Redesigning an antibody Fv against a SnoaL-like protein

The target is a SnoaL-like domain-containing protein from Sphingomonadaceae. Its binding site combines a partly hydrophobic helix, nearby strands and loops, and the C-terminal stretch of the sequence shown.

Target: MTVSGLTDREQIYDLKVRYGRAVDTYDTDLMRSCFTEGATWRYDPIGGEGQLMRGWDEFSIFWAQMQEPMQCTHQFTNFTFDIQGDDAAYSCLLLAQHWPRDADFAGGKVPLFTVGGRYDSRARRTKSGWRIYEHRETTLWECGEAGAIWGQSG

Starting Fv: VH: QVQLQESGPGLVKPSQTLSLTCTVSGGSANDIGVRDSWIRQPPGKGLEWIGVILLAGISFYSPSLKSRVSISWDTSKNQFSLKLSSVTPADTAVYYCARSYIGRNGKGEHYWGQGTMVTVSS VL: QSALTQPPSVSGTPGQSVTISCAGANNNIRRIRGVSWYQQLPGTAPKLMIYKDNKRSSGIPDRFSGSKSGNTASLTISGLQAEDEADYYCASLEYFFTVVFGTGTKLTVL

In silico complex, binder last:
């Protein structure tokens, strides 16, 4: 949907906000709506390089395994944009908090896992609006208990 | 109960491709948190993780082996396979397949095959 | 990828407690997490003892316990028994789906 009166910068910002809502609510249809059909995803760990995923079929399996055990919030700041016609590169910083889906807040003991990261991504204007076609997240720092969420179960 | 069984040749010549298959019985095909792995253990040495396939075919590998390894799933036979190319005698090991889970408690990596010895020799 | 560091061997007498350590690299790049412990009897496949740092697998006696402090995990076996003599491996989640094993520790019951 085209929003009258928004600049391309503002529209790409809104696209990233939609991505954040999709990940924070585990909304698969909303997540898919953020990307072009042939998009690529890469998640680089600290000091390393992540494996490239191509197309929704590969990403959706990864995403479901990451999302199923957790709840989270993602906050994005410090955007930069390089917009050239119907193509754009953007970056932003990430602060994300994660905790187990079965966490007991009433018991007062919630293992938290925090990521500080950076997105370096590319988007393209389509008939339906701007969509991400190259999605790269780099973890810059982390702390807490990732294993409580994604560790092997027994 | 989930059971895993490795199969494949016990002897492979240098420079060839080692090919092993793990047959899974008693498991649910729709368990979204399932991770199916290959692990090896050279004689007298420790365990080395090779890689994992998530159900529906996305695989992740040990960085030291990723240029030579692939892991794939065959839904029709409920099997996943290891291919390791350009083998040398250093690839001689007992090879294990295993199934583990993430997320929910009460499922574990206690599902290991018995292991199969593969010798790489002329 | 660096294996996690474990002592090559540990020994104890029946009834005592022993602790096996498992240390990640001291480079501040990545911490150990989601630590599992495996027992391997001679000629057999490894058996999961502890997962998610400190949870016992089904059927594992409570004299086996796991803990983690900083970038070091520990397996503690209290009330040591002759049947505990085995090789022990830790494992950690390294990347999203990659795993690294420790170097292994031979436990001898004297």

Antibody residues are marked HC (heavy chain) or LC (light chain), and unmarked residues are the target's. Numbering runs sequentially along each chain. All structures and changes in binding here are predictions, not measurements. Each variant is built on and compared with the best design so far, called the parent.

1. Will the target be bound less tightly after HC F60W, HC I102T and LC G34K? Yes, far less tightly, by prediction. In the parent, HC F60 rests on Q51, HC I102 on Q65, and LC G34 grazes G147 and G151. The variant cannot be placed reliably, so crowding by tryptophan or lysine, or poorer packing by threonine, are only possibilities.

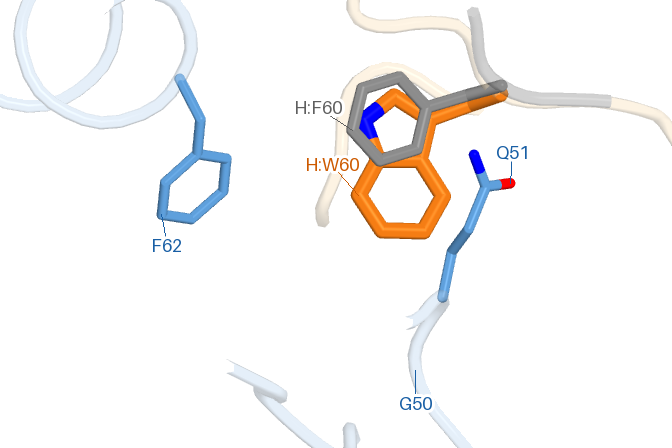
HC F60W is laid onto the parent's pose near Q51 and F62, with the old side chain gray, the new one orange and target residues blue. Dashes in these pictures mark polar contacts in a single prediction; the discussion ignores those that don't recur across predictions.

2. If we make HC R104T, LC G34R and LC Y51E, do we lose affinity? Yes, predicted affinity falls steeply, and no dependable complex emerges. HC R104 only brushes E68 in the parent, but LC Y51 lies against S153 and G154. Trading its broad ring for a charged glutamate may unsettle that tail.

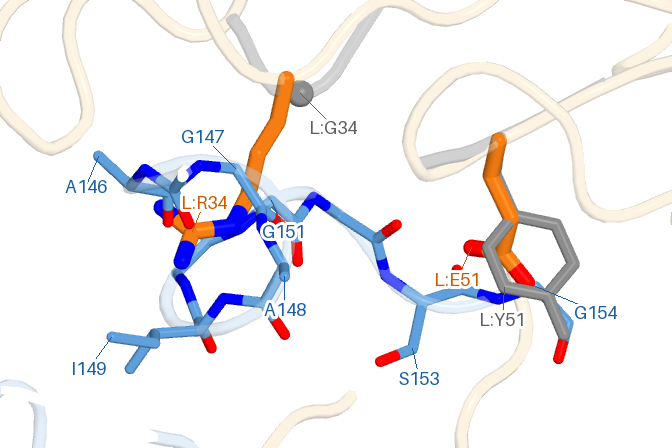
LC Y51E and LC G34R are overlaid on the parent's pose beside E145 through G154.

3. Do HC F60Y, HC G103N and LC K52Q leave affinity intact? No, computed affinity drops sharply. The parent's HC F60 meets Q51, LC K52 meets G151, and HC G103 skims P69 and S153. The heavy-chain loop may need glycine's flexibility, but the variant's placement is too uncertain to tell.

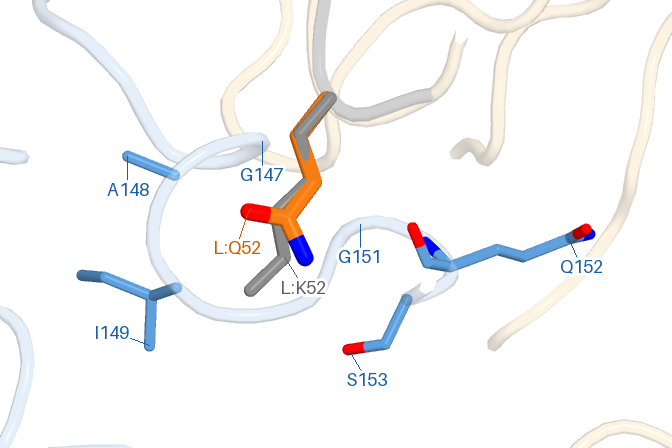
LC K52Q is superimposed on the parent's pose near G147, G151 and Q152.

4. Is the variant with HC R35Q, HC S59T and LC F96P worse at binding than the parent? Yes, it is predicted to be far worse, with no trustworthy pose. In the parent, HC R35 hydrogen-bonds to Q65, the HC S59 backbone bonds to Q51, and LC F96 nestles among Y43, F62 and M66. Proline probably cannot fill that hydrophobic patch, and it also constrains the backbone.

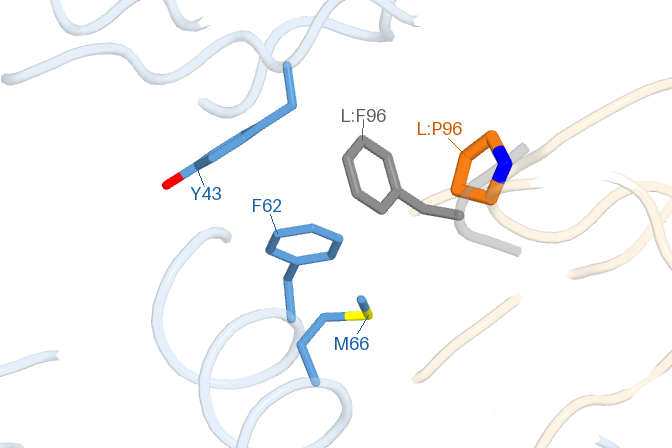
LC F96P is shown with Y43, F62 and M66.

5. Is binding lost with HC Y101S, HC K107Y and LC G34H? Yes, modelled binding declines severely. All three positions border the target's tail, where HC Y101 bonds backbone to backbone with S153. Serine could keep such a bond, and without a credible structure the cause stays open.

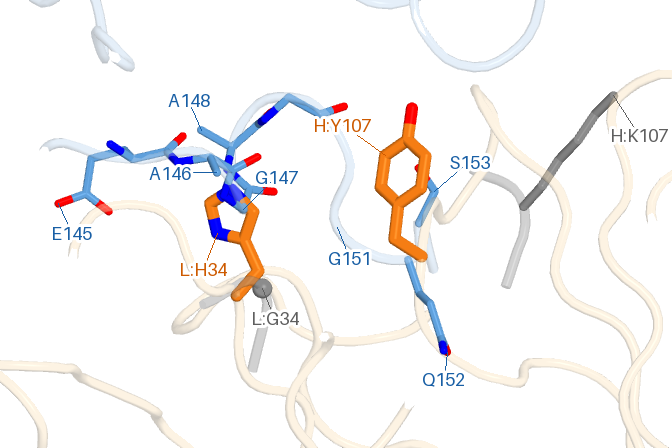
LC G34H and HC K107Y are laid onto the parent's pose near G147, G151 and S153.

6. Will the target be held less tightly after HC G33L, HC R35P and LC Y51D? Yes, the prediction is for a much looser hold, with no settled geometry. Proline cannot reproduce the side-chain hydrogen bond from HC R35 to Q65, which HC G33 also grazes. Aspartate removes the LC Y51 ring beside S153 and G154. Either loss could matter.

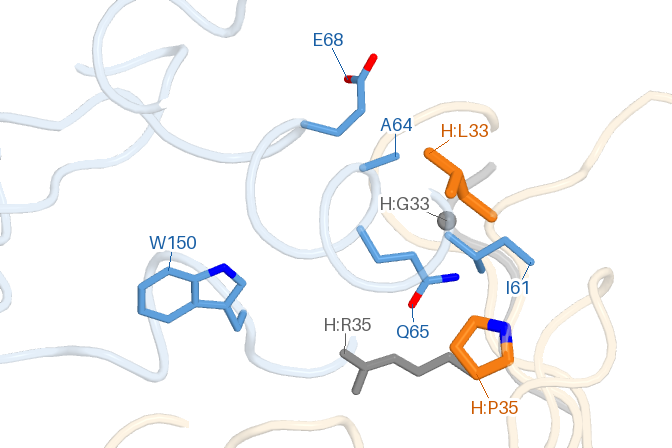
HC G33L and HC R35P are overlaid on the parent's pose near A64, Q65 and E68.

7. If we make HC V34L, HC R104K and LC G34E, do we lose affinity? Yes, expected affinity falls a long way, and the new contacts are uncertain. The heavy-chain replacements are conservative: HC V34 bonds to Q65 through its backbone, and HC R104 hardly reaches E68. Glutamate in place of glycine is more drastic and may crowd G147 and G151.

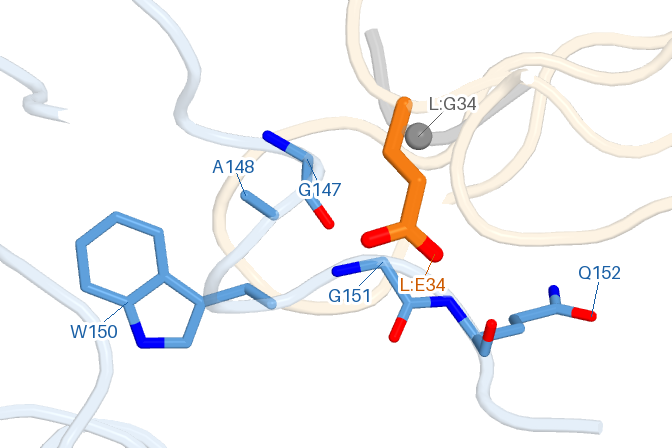
LC G34E is superimposed on the parent's pose near G147, W150 and G151.

8. Do LC G34Q, LC K52L and LC L93V leave affinity intact? No, predicted affinity plunges, again without a reliable pose. In the parent, LC L93 leans on W150, which the shorter valine may miss. The other replacements add bulk and remove a charge beside G151.

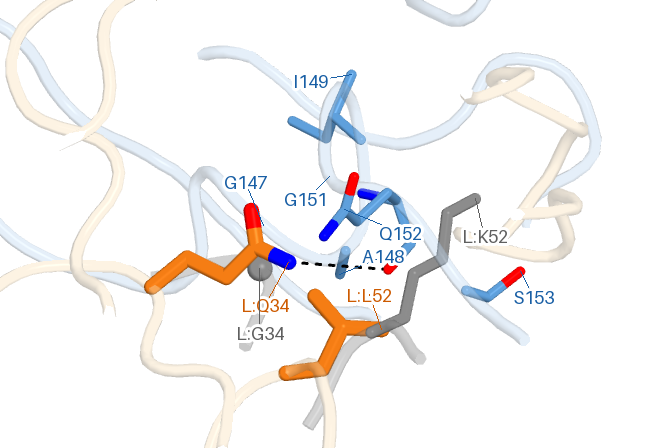
LC K52L and LC G34Q appear near G147, G151 and Q152.

9. Is the variant with HC L54I, HC I58L and HC H110N worse at binding than the parent? No, it is predicted to be better, and it becomes the parent. HC I54 still meets I61 and Q65, while HC L58 keeps E58 and I61 and trades M53 for F62. HC N110 reaches G154, where histidine has no steady contact. HC L55 also gains I61, though the HC V34 backbone bond to Q65 goes. A closer fit to the helix, the tail or both may explain the gain.

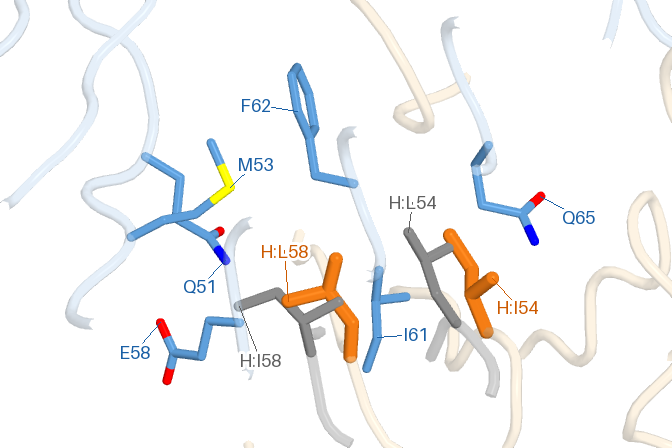
HC I58L and HC L54I are shown with M53, E58, I61, F62 and Q65.

10. Is binding lost with HC I32P and HC L55G? No, computed binding improves, and both replacements carry forward. Yet HC P32 gives up isoleucine's contact with E68, and HC G55 merely skims I61 and Q65 where leucine presses on I61. These contacts do not explain the gain; proline and glycine might favor better loop shapes.

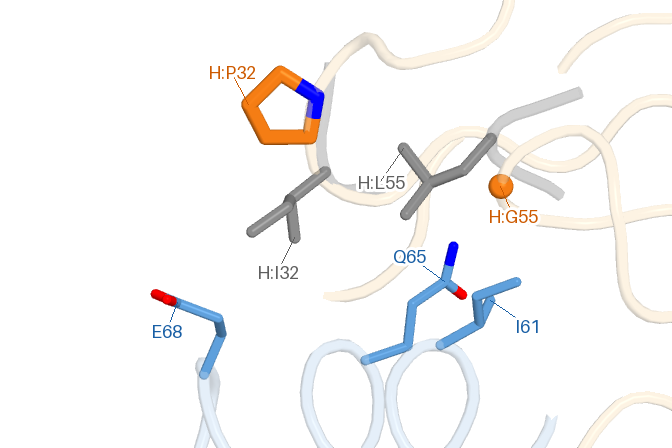
HC I32P and HC L55G appear with I61, Q65 and E68.

11. Will the target be bound less tightly after HC G33L, HC V34T and HC R35Q? No, more tightly in the prediction, making this the new parent. HC L33 settles against E68, HC T34 keeps a backbone bond to Q65 that the parent has regained, and HC Q35 hydrogen-bonds to Q65, which arginine by now only grazes. The HC P32 backbone also bonds to Q65, and HC I102 gains P69. A glutamine amide both donates and accepts hydrogen bonds, so better pairing around Q65 plausibly helps. HC G33L and HC R35Q also occur in variants 6 and 4, a reminder that a losing combination does not condemn each member.

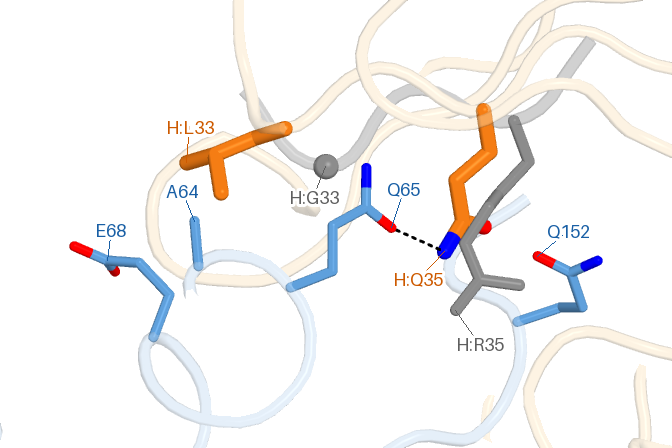
HC R35Q and HC G33L are shown with A64, Q65, E68 and Q152.

12. If we make HC S100E, LC Y95K and LC F97W, do we lose affinity? Yes, modelled affinity falls, and the parent stays. HC E100 exchanges serine's contact with G154 for Q152 and hydrogen bonding to S153, while LC W97 keeps F62, Q65 and M66. However, LC K95 loses tyrosine's hold on D44 and P45, LC F96 leaves Y43 and F62 for W150, and HC I102 loses W150. The lost packing seems to outweigh the polar gains.

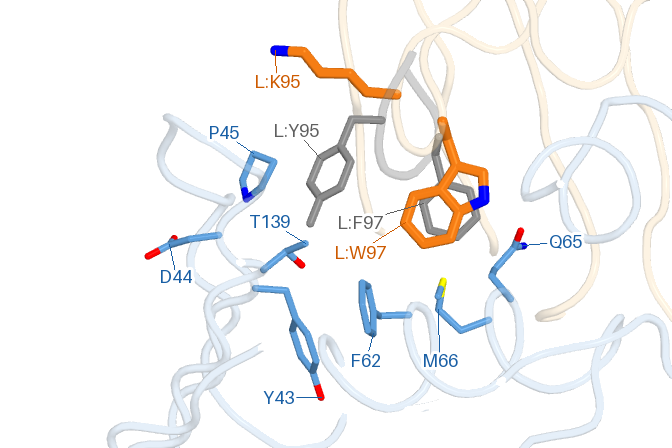
LC F97W and LC Y95K appear with D44, P45, F62, Q65 and M66.

13. Do HC G108L, LC Y95H and LC F97I leave affinity intact? No, predicted affinity drops greatly. HC L108 loses glycine's backbone bond to S153, and LC I97 no longer reaches M66, although LC H95 keeps D44 and P45 and adds a bond to the Y43 backbone. The whole pose shifts, parting HC T34 and HC I102 from Q65, so the damage probably spreads beyond the replaced positions.

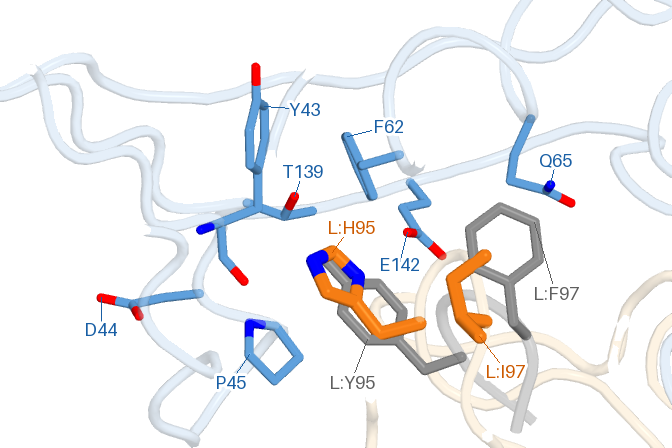
LC Y95H and LC F97I are shown with Y43, D44, P45, F62 and Q65.

14. Is the variant with HC F60V, LC S36Y and LC Y95H worse at binding than the parent? Yes, far worse, as computed. Local contacts do not explain it: HC V60 retains Q51, LC Y36 meets Q152 more fully than serine, and LC H95 again adds Y43. The cost may lie elsewhere, as HC L33 leaves E68 and HC T34 and HC Q35 stop bonding to Q65.

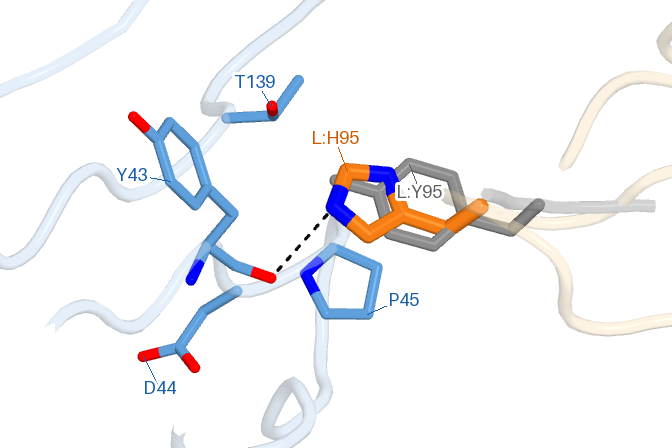
LC Y95H appears with Y43, D44, P45 and T139.

15. Is binding lost with HC I54V, LC I29F and LC G34R? Yes, predicted binding declines steeply. LC F29 firms up a slight contact with I46, and LC R34 presses on G147 and W150, but the shorter HC V54 loses I61. Despite some new hydrogen bonds elsewhere, HC G108 and HC N110 release S153 and G154, and HC I102 leaves W150. Arginine's bulk may displace the tail.

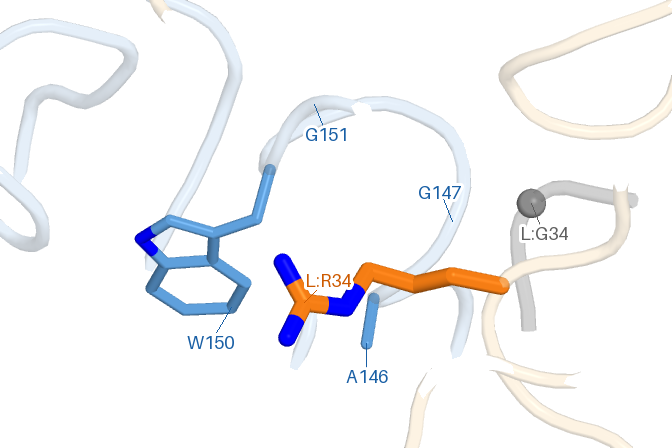
LC G34R is shown with A146, G147, W150 and G151.

16. Will the target be bound less tightly after HC I54L, HC L58V and LC Y95R? Yes, far less tightly, by prediction. LC R95 gives up D44 but hydrogen-bonds to T139 and forms a salt bridge with E142. Meanwhile HC L54 loses I61, HC V58 loses F62, and HC G108 and HC N110 again release the tail. The new charge pair apparently cannot repay these losses.

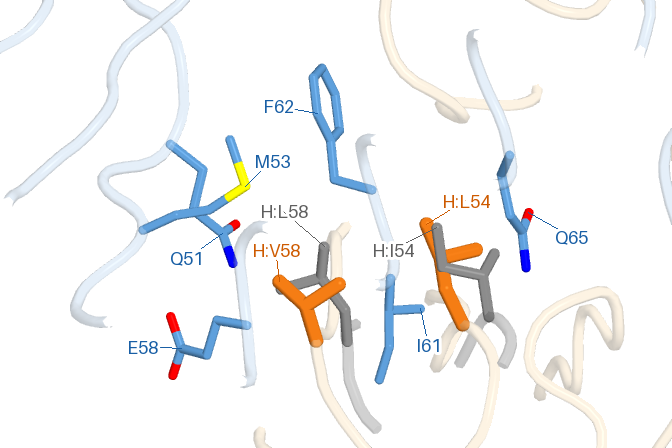
HC L58V and HC I54L appear with M53, E58, I61, F62 and Q65.

The best design is variant 11, predicted to bind far better than the start and modelled with a confident interface. It carries HC I32P, HC G33L, HC V34T, HC R35Q, HC L54I, HC L55G, HC I58L and HC H110N, with the light chain unchanged.

Final Fv: VH: QVQLQESGPGLVKPSQTLSLTCTVSGGSANDPLTQDSWIRQPPGKGLEWIGVIIGAGLSFYSPSLKSRVSISWDTSKNQFSLKLSSVTPADTAVYYCARSYIGRNGKGENYWGQGTMVTVSS VL: QSALTQPPSVSGTPGQSVTISCAGANNNIRRIRGVSWYQQLPGTAPKLMIYKDNKRSSGIPDRFSGSKSGNTASLTISGLQAEDEADYYCASLEYFFTVVFGTGTKLTVL

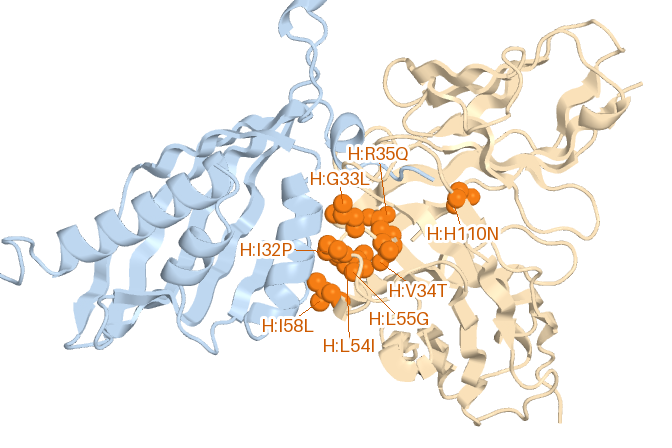
The final complex shows the target in pale blue, the binder in pale orange and side chains that differ from the start as orange spheres.

What does this target want? Since replacements always come in groups, preferences at single positions are inferences. On the helix, the predictions favor aliphatic side chains that reach I61 and F62, as HC I54 and HC L58 do together, and hydrogen-bond partners for Q65, supplied by HC Q35 and the backbones of HC P32 and HC T34. They favor aromatic LC Y95, LC F96 and LC F97 across Y43 to P45, F62 and M66, with hydrophobic LC L93 and HC I102 against W150. Positive HC R104, LC R33 and LC K68 pair with E68, E142 and E145 respectively, while compact HC S100, HC G108 and HC N110 join the LC Y51 ring around the tail.

The predictions disfavor combinations that enlarge LC G34, make LC Y51 acidic, replace the aromatic run from LC Y95 to LC F97, shorten HC I54 or HC L58 to valine, or gain a local contact at the expense of the bonds to Q65 and the tail.